The target is a DUF2250 domain-containing protein from Nanoarchaeota: MKDEEIKLLAKLLSTDPDYLKIMEHLKIANVDYIKNINKYTKIDIDKIQKIILELLDLKIVEEVHLKTVKRTTARLKKQFQVRMHHTYYRLTNLGKLVYRYLRDSK

The starting design is an 85-residue minibinder: MLEELHRRLIEEVKEGIRIFEETGRSKSAARILKEVLKELEAASAEDVFKVLEEVEKRSDPRAYKLIVYLGREILEEIKREEAAQ

Co-folded model of the target and the binder:
Amino acid sequence: MKDEEIKLLAKLLSTDPDYLKIMEHLKIANVDYIKNINKYTKIDIDKIQKIILELLDLKIVEEVHLKTVKRTTARLKKQFQVRMHHTYYRLTNLGKLVYRYLRDSK
Amino acid sequence: MLEELHRRLIEEVKEGIRIFEETGRSKSAARILKEVLKELEAASAEDVFKVLEEVEKRSDPRAYKLIVYLGREILEEIKREEAAQ
Repeated sequence: MKDEEIKLLAKLLSTDPDYLKIMEHLKIANVDYIKNINKYTKIDIDKIQKIILELLDLKIVEEVHLKTVKRTTARLKKQFQVRMHHTYYRLTNLGKLVYRYLRDSK
Repeated sequence: MLEELHRRLIEEVKEGIRIFEETGRSKSAARILKEVLKELEAASAEDVFKVLEEVEKRSDPRAYKLIVYLGREILEEIKREEAAQ
């Protein structure tokens, strides 16, 4: 783990507070898709799409294939089918570290 | 002030290039920093703000904004150093 990379990424992401807002939401939700991120953050969908693409490029966020993720919060097995038309995202391990650095630096 | 800003900004951009290349996480960020480094090295110290103004207009990808952020951070640092005299 390189502290210098975390600090550099934090500087880049501090250029707009919406990066932290989206990363915080993903930390709390664990995994989410863009329309739901819009619902909770109130950030325009177009802006969220741009931010997500940037975070993917930086390896702060990754795509999640929900058909490989168990839904353990409910026992309703036939109601838990993956919606393949939604792309889901979560913070990577790097993303979690950068989020903590950003949150703690403020 | 402008000569020191120019020098420190070049140093910081070079350091950013090194970090992004070592980690391999974003080829586009390293490429953008290298592009602006060439512009900074070609410019005189008196033109640093002009370079930063032009870079700010390129708001995407966000690596351009990092450079503007670094420039402003360094300028504030220099001002604090001069005020401490």

The site is mostly helical. Target leucines L8, L9, L12 and L58 offer a hydrophobic surface, accompanied by acidic E4, E5, E54 and D57 and basic K11 and K59. The binder meets it with helix 1 (including I19 and F20), the following loop (R25 and S26), the start of helix 2 (S28) and helix 4 (R62 through E73). Every complex here is modeled and every binding outcome predicted; nothing is measured.

Each mutant carries one or more swaps and is compared with the template, the best design up to that point. Swaps are always in the binder.

We begin with S28K. Its predicted effect on the binder's hold is a much looser grip. In the template, S28 hydrogen-bonds to target D57; the mutant cannot be placed reliably on the target. Lysine beside aspartate sounds attractive, but in this particular template a long side chain may be a poor substitute for a short hydrogen-bond donor. We keep the starting design.

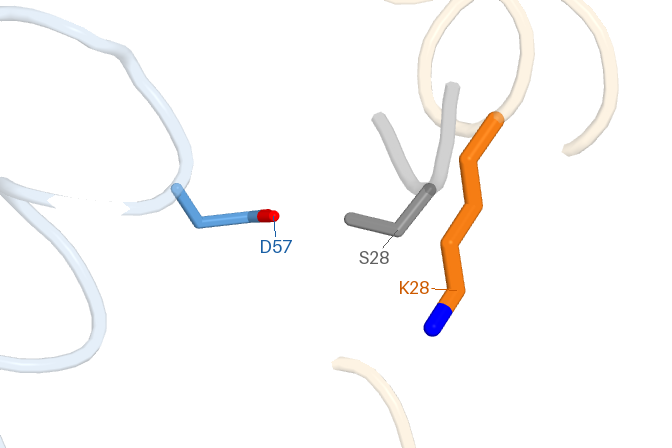
S28K beside target D57, with the old side chain gray, the new one orange and target residues blue. Each close-up shows one of several predicted models, with close polar atoms joined by dashes; the text counts only contacts that most of the models share.

Set R25I with G62 in place of R62 (R62G) against the template: a large advantage to the mutant in predicted binding. Loop residue R25 forms a salt bridge with target E5 and rests against K59 and L94. I25 instead packs against target E5, L9 and L58, and its backbone hydrogen-bonds to K59. On helix 4, R62 contacts target L12, Y19 and E54, hydrogen-bonding to Y19, whereas G62 makes a backbone hydrogen bond to E54.

Isoleucine plausibly suits the leucine surface, and glycine may let the backbone approach, but we cannot divide the credit. The gain comes even though binder F20 loses target L9 and S28 loses its bond to D57. This mutant becomes the template.

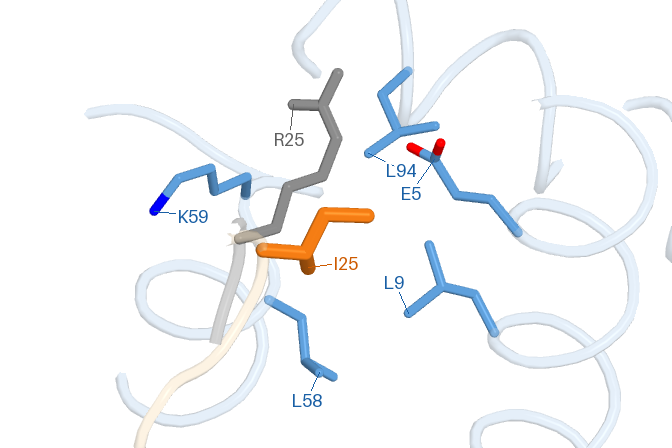
R25I among target E5, L9, L58, K59 and L94.

Predicted affinity following F20I turns out far lower. F20, on helix 1, lies against target L8, and with isoleucine there the model finds no dependable binding position. Both side chains are hydrophobic, so the ring's reach or flat shape probably matters. F20 stays.

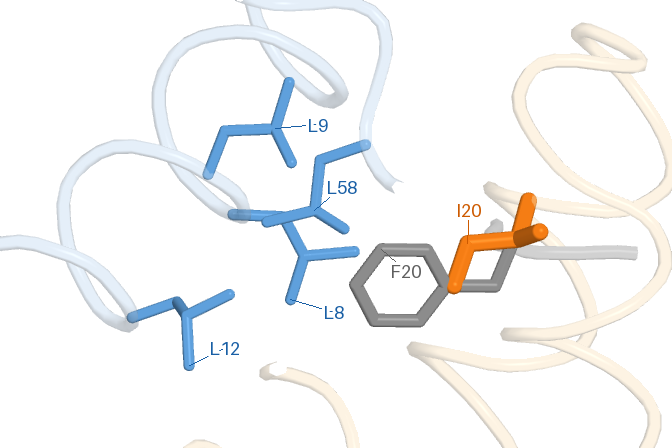
F20I with target L8, L9, L12 and L58.

The swap is I25V, and the modeled hold is looser. Valine still touches target E5 and L58, but loses the contact with L9 and the backbone hydrogen bond to K59. Being one carbon shorter, it seems to fill the space less well and may seat the loop differently. We retain I25.

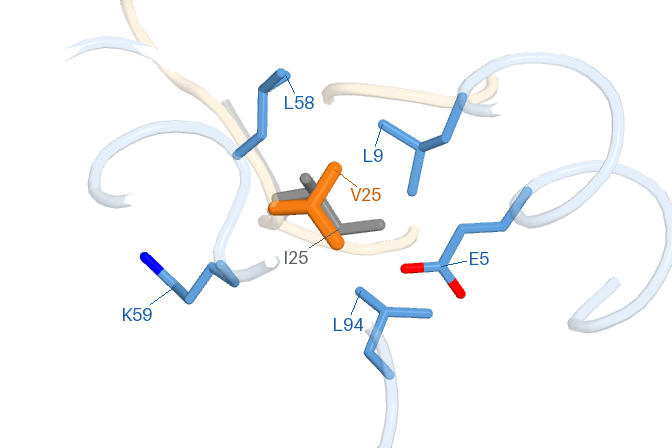
I25V near target E5, L9, L58 and K59.

Compare F20W, G62H and K65L together with the template: predicted binding strongly favors the template. These swaps alter the ring on target L8, the glycine bonded to target E54 and the lysine lying against target T15. No convincing complex emerges. Added bulk at 20 or 62 could crowd the interface, though no single swap can be blamed.

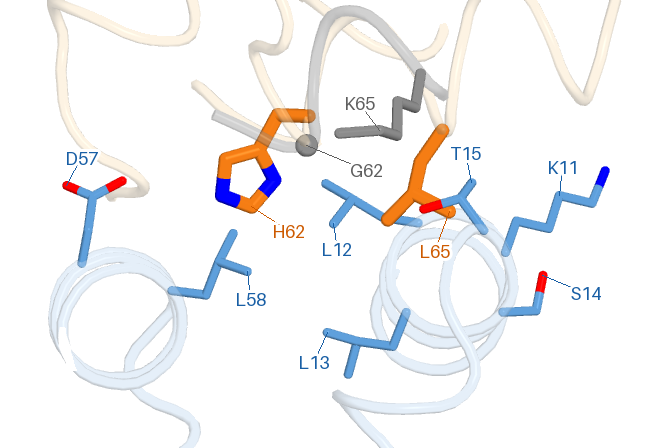
G62H and K65L overlaid on the template's pose, near target L12, T15, D57 and L58.

After F20M with E73K, computed affinity is far lower. M20 still reaches target L8, but binder L66 no longer does. On helix 4, E73 forms a salt bridge with target K11, while K73 has no lasting partner. Reversing that charge and loosening the packing around L8 are both plausible costs. Neither swap is kept.

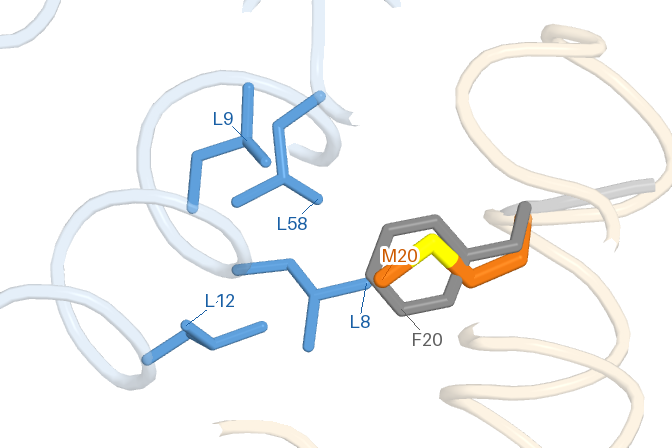
F20M facing target L8, L9, L12 and L58.

Now take P61R with L66W. The expected effect is a looser hold. Loop position 61 only grazes target E54, as either proline or arginine. W66 retains leucine's partners, target L8, K11 and L12, but its surroundings shift. Binder F20 gains L9 and L58, I25 loses L9, and binder E22 approaches the like-charged target E4. Binder Y69 and E73 both let go of K11.

The large indole may be displacing its neighbors, although the pair alone cannot establish that. Notice that a position can keep its partners while the interface around it changes. The template stands.

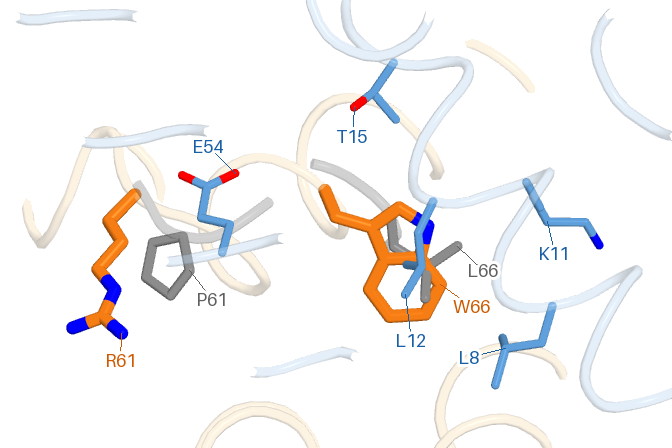
L66W and P61R with target L8, K11, L12 and E54.

I19W, S26K and G62H versus the template: a large predicted advantage to the template. I19 fits against target E4, E5 and L8. S26 hydrogen-bonds to target D57 and touches L58, and G62 bonds to E54 through its backbone. All three grow larger, and the mutant has no well-defined placement. Crowding is a reasonable guess, but we cannot locate it.

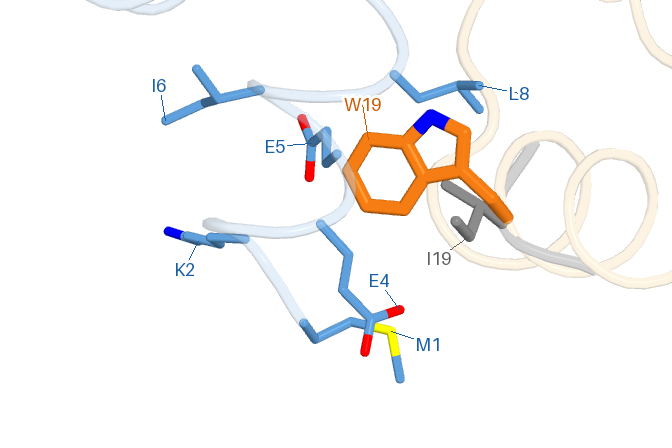
I19W superimposed on the template's pose, near target E4, E5 and L8.

Predicted affinity following G24Y is essentially unchanged. This loop position hardly reaches target K59 with either residue, so the ring apparently adds nothing to the interface. G24 remains.

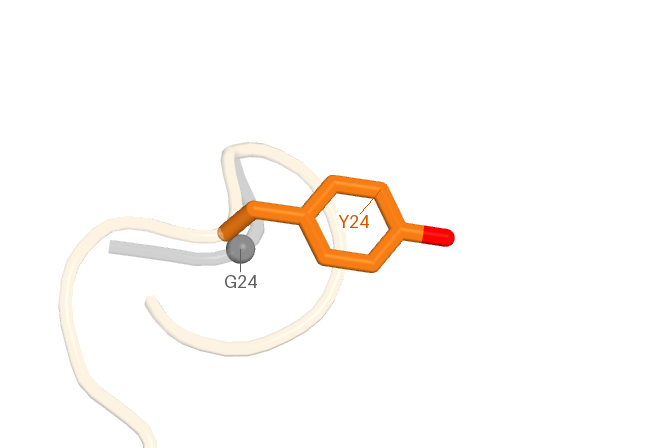
G24Y, with no target residue close enough to draw.

The swaps are E15L, S26D and S28T, and the computed hold is much looser. The model cannot settle on a bound arrangement. E15L removes a negative charge near target E4, which ought to help, and S28 has little contact to lose. S26D, however, puts an acid where serine bonds to target D57. Repulsion there is a likely suspect, though it is not tested alone. All three are dropped.

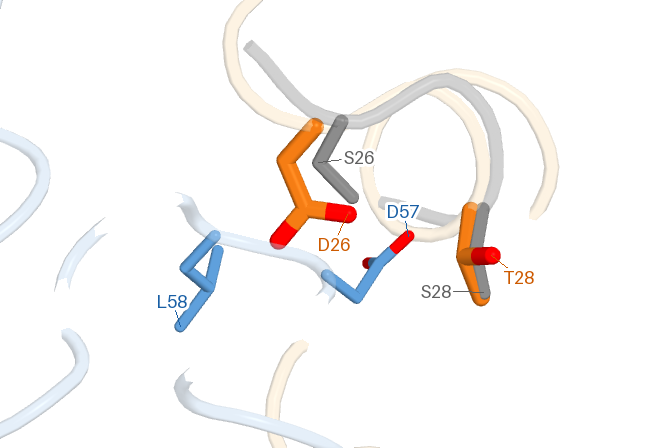
S26D and S28T laid onto the template's pose beside target D57 and L58.

Weigh I19Y with F20Q against the template, and the template is far ahead in modeled binding. I19 and F20 both cover target L8; the mutant yields no trustworthy complex. A bulky phenol and a polar amide probably disrupt this hydrophobic face of helix 1.

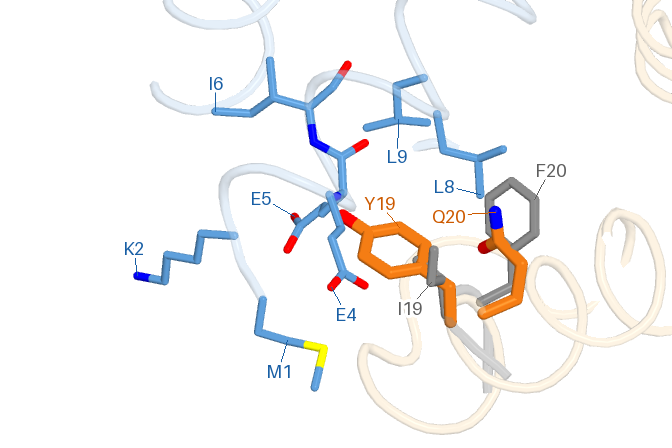
I19Y and F20Q overlaid on the template's pose, with target E4, E5, L8 and L9.

With S26Y and L66Q, expected affinity turns out far lower. One swap replaces the small partner of target D57 with a large ring. The other puts an amide where leucine meets target L8, K11 and L12. Either could explain why the mutant's position is uncertain, and we keep neither.

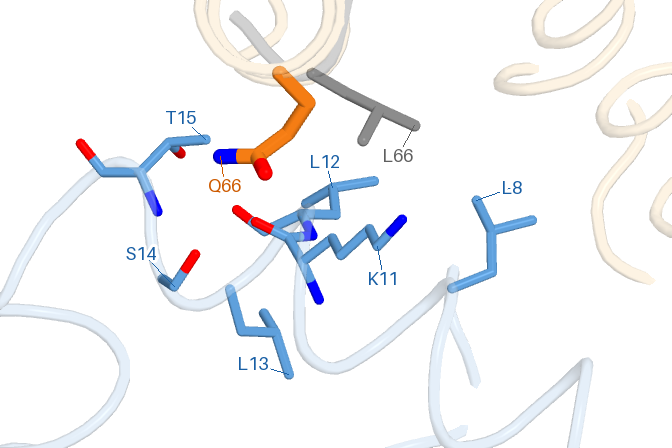
L66Q placed on the template's pose, near target L8, K11 and L12.

Consider E15K, S26R and L66S. The predicted hold is much looser. On charge alone, K15 should suit target E4 and R26 should suit target D57, yet no reliable complex forms in the model. Arginine may not fit where S26 does, and serine lacks the hydrophobic bulk of L66. Complementary charges are apparently not enough here, so the template stays.

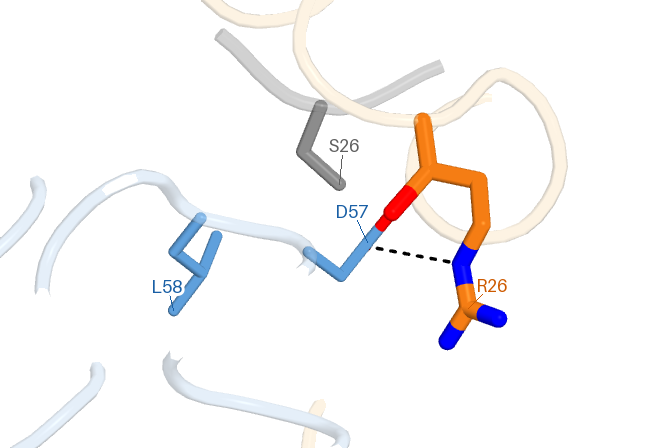
S26R beside target D57 and L58.

E22D with S28F versus the template is roughly a tie in predicted binding. E22, on helix 1, only brushes target M1, and D22 has no persistent contact. Position 28 skims target D57 as either serine or phenylalanine. S28 no longer makes its hydrogen bond in this template, which may be why it can be replaced. Neither swap is carried forward.

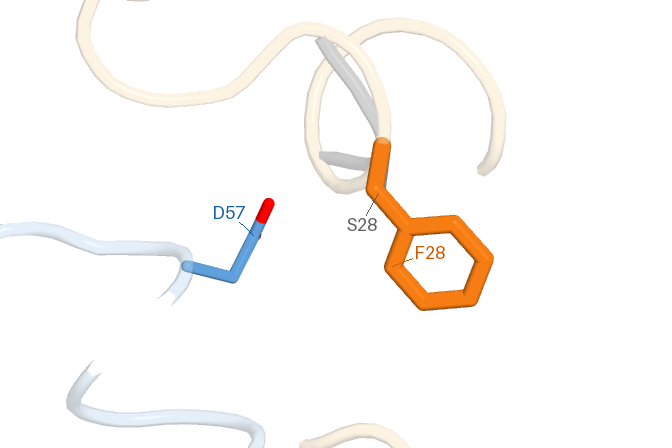
S28F next to target D57.

Computed affinity following K65F and Y69R is far lower. In the template, both helix 4 residues lean on target T15, and Y69 also on K11. The mutant cannot be positioned with confidence. R69 might repel K11, or a rigid ring might fit poorly in place of flexible K65. The template is unchanged.

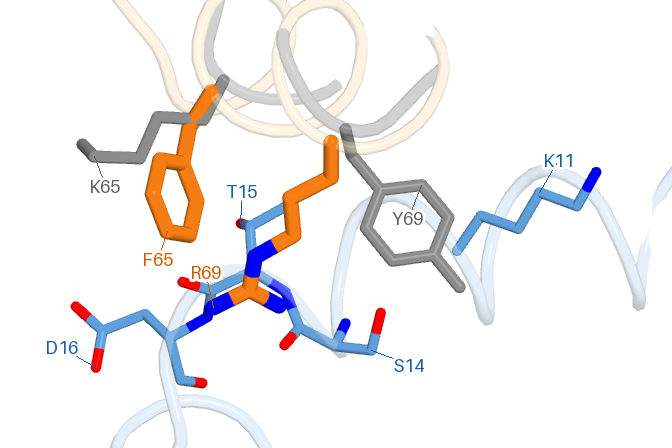
Y69R and K65F on the template's pose, with target K11, S14, T15 and D16.

The pair is I19E and K65M, and the modeled grip is much looser, with no clear binding arrangement. I19E places a carboxylate where isoleucine meets target E4, E5 and L8, an unpromising match for two acids and a leucine. K65M removes a charge near target T15 and may contribute too. Both are discarded.

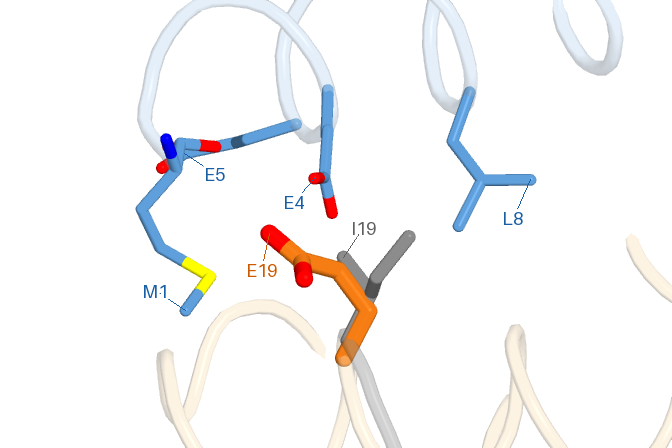
I19E overlaid on the template's pose, among target M1, E4, E5 and L8.

P61R alone versus the template: the predicted advantage goes to the mutant. Proline scarcely contacts target E54, whereas arginine forms a salt bridge with it. That appears to outweigh losing a bridge between binder D60 and target K50 and bringing binder E22 near target E4. This is the new template. It also points to L66W as the liability in the earlier pair, where R61 makes no such bridge.

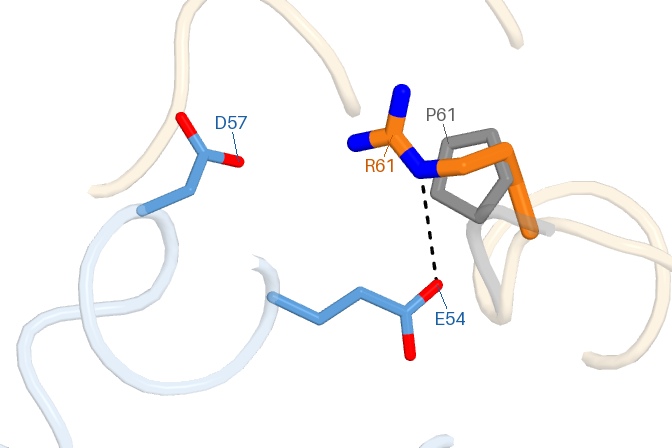
P61R with target E54 and D57.

Predicted affinity following S28K, D60G and R61S turns out higher. The contacts do not explain why. Position 28 stays at the margin of target D57, and position 60 at the margin of E54. S61 gives up the salt bridge to E54, and binder K65 loses one to target D16. All three swaps are carried forward. S28K, so costly in the starting design, is thus acceptable in this company: a swap's effect can depend on the surrounding sequence.

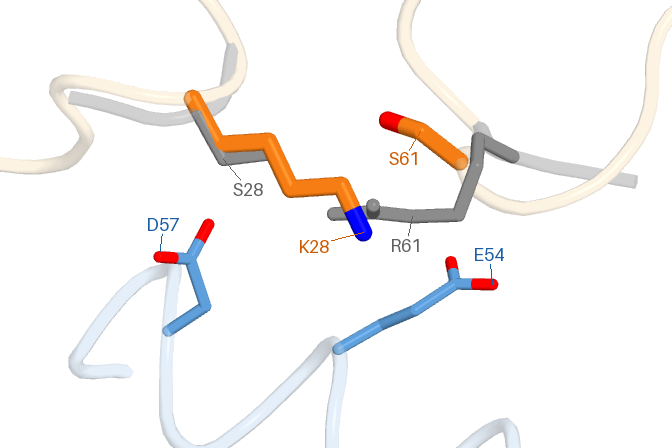
R61S and S28K near target E54 and D57.

This last mutant is the best of the series, with predicted binding far better than the start's. It carries R25I, S28K, D60G, P61S and R62G: MLEELHRRLIEEVKEGIRIFEETGISKKAARILKEVLKELEAASAEDVFKVLEEVEKRSGSGAYKLIVYLGREILEEIKREEAAQ

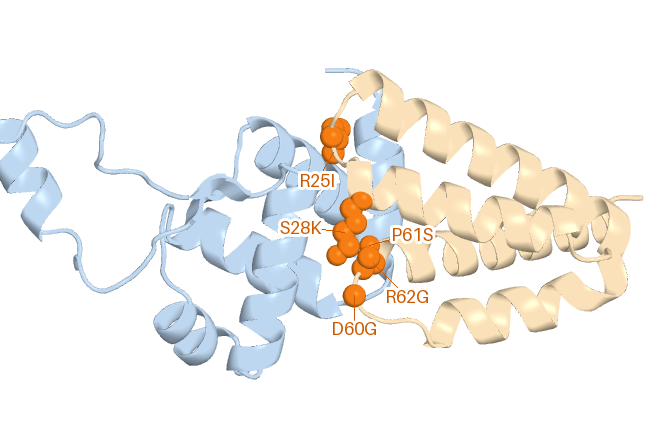
The whole final complex, with the target pale blue, the binder pale orange and side chains that differ from the start as orange spheres.

What does this target want? The predictions favor closely fitted hydrophobic side chains over its leucines: binder I19 on L8, F20 on L8 and L9, I25 on L9, L58 and L94, and L66 on L8 and L12. Single swaps support phenylalanine over isoleucine at 20 and isoleucine over valine at 25. The evidence for 19 and 66 comes from combinations.

Around that core, the favored design uses small residues for hydrogen bonds, with S26 meeting target D57 and the G62 backbone meeting target E54. Binder R18 and E73 form salt bridges with target E4 and K11, respectively, while binder T23 rests on E5, K65 on T15, and Y69 on K11 and T15. Binder positions 22, 24, 28, 60 and 61 allow more variety, depending on context.

The predictions disfavor mutants with polar or oversized residues at 19, 20 or 66, bulky or charged residues at 26, histidine at 62, or positive charges facing target K11. Most of these swaps are seen only in groups, so treat them as cautions. Preserve the hydrophobic fit first, and judge each added charge by whether it has room to reach its partner.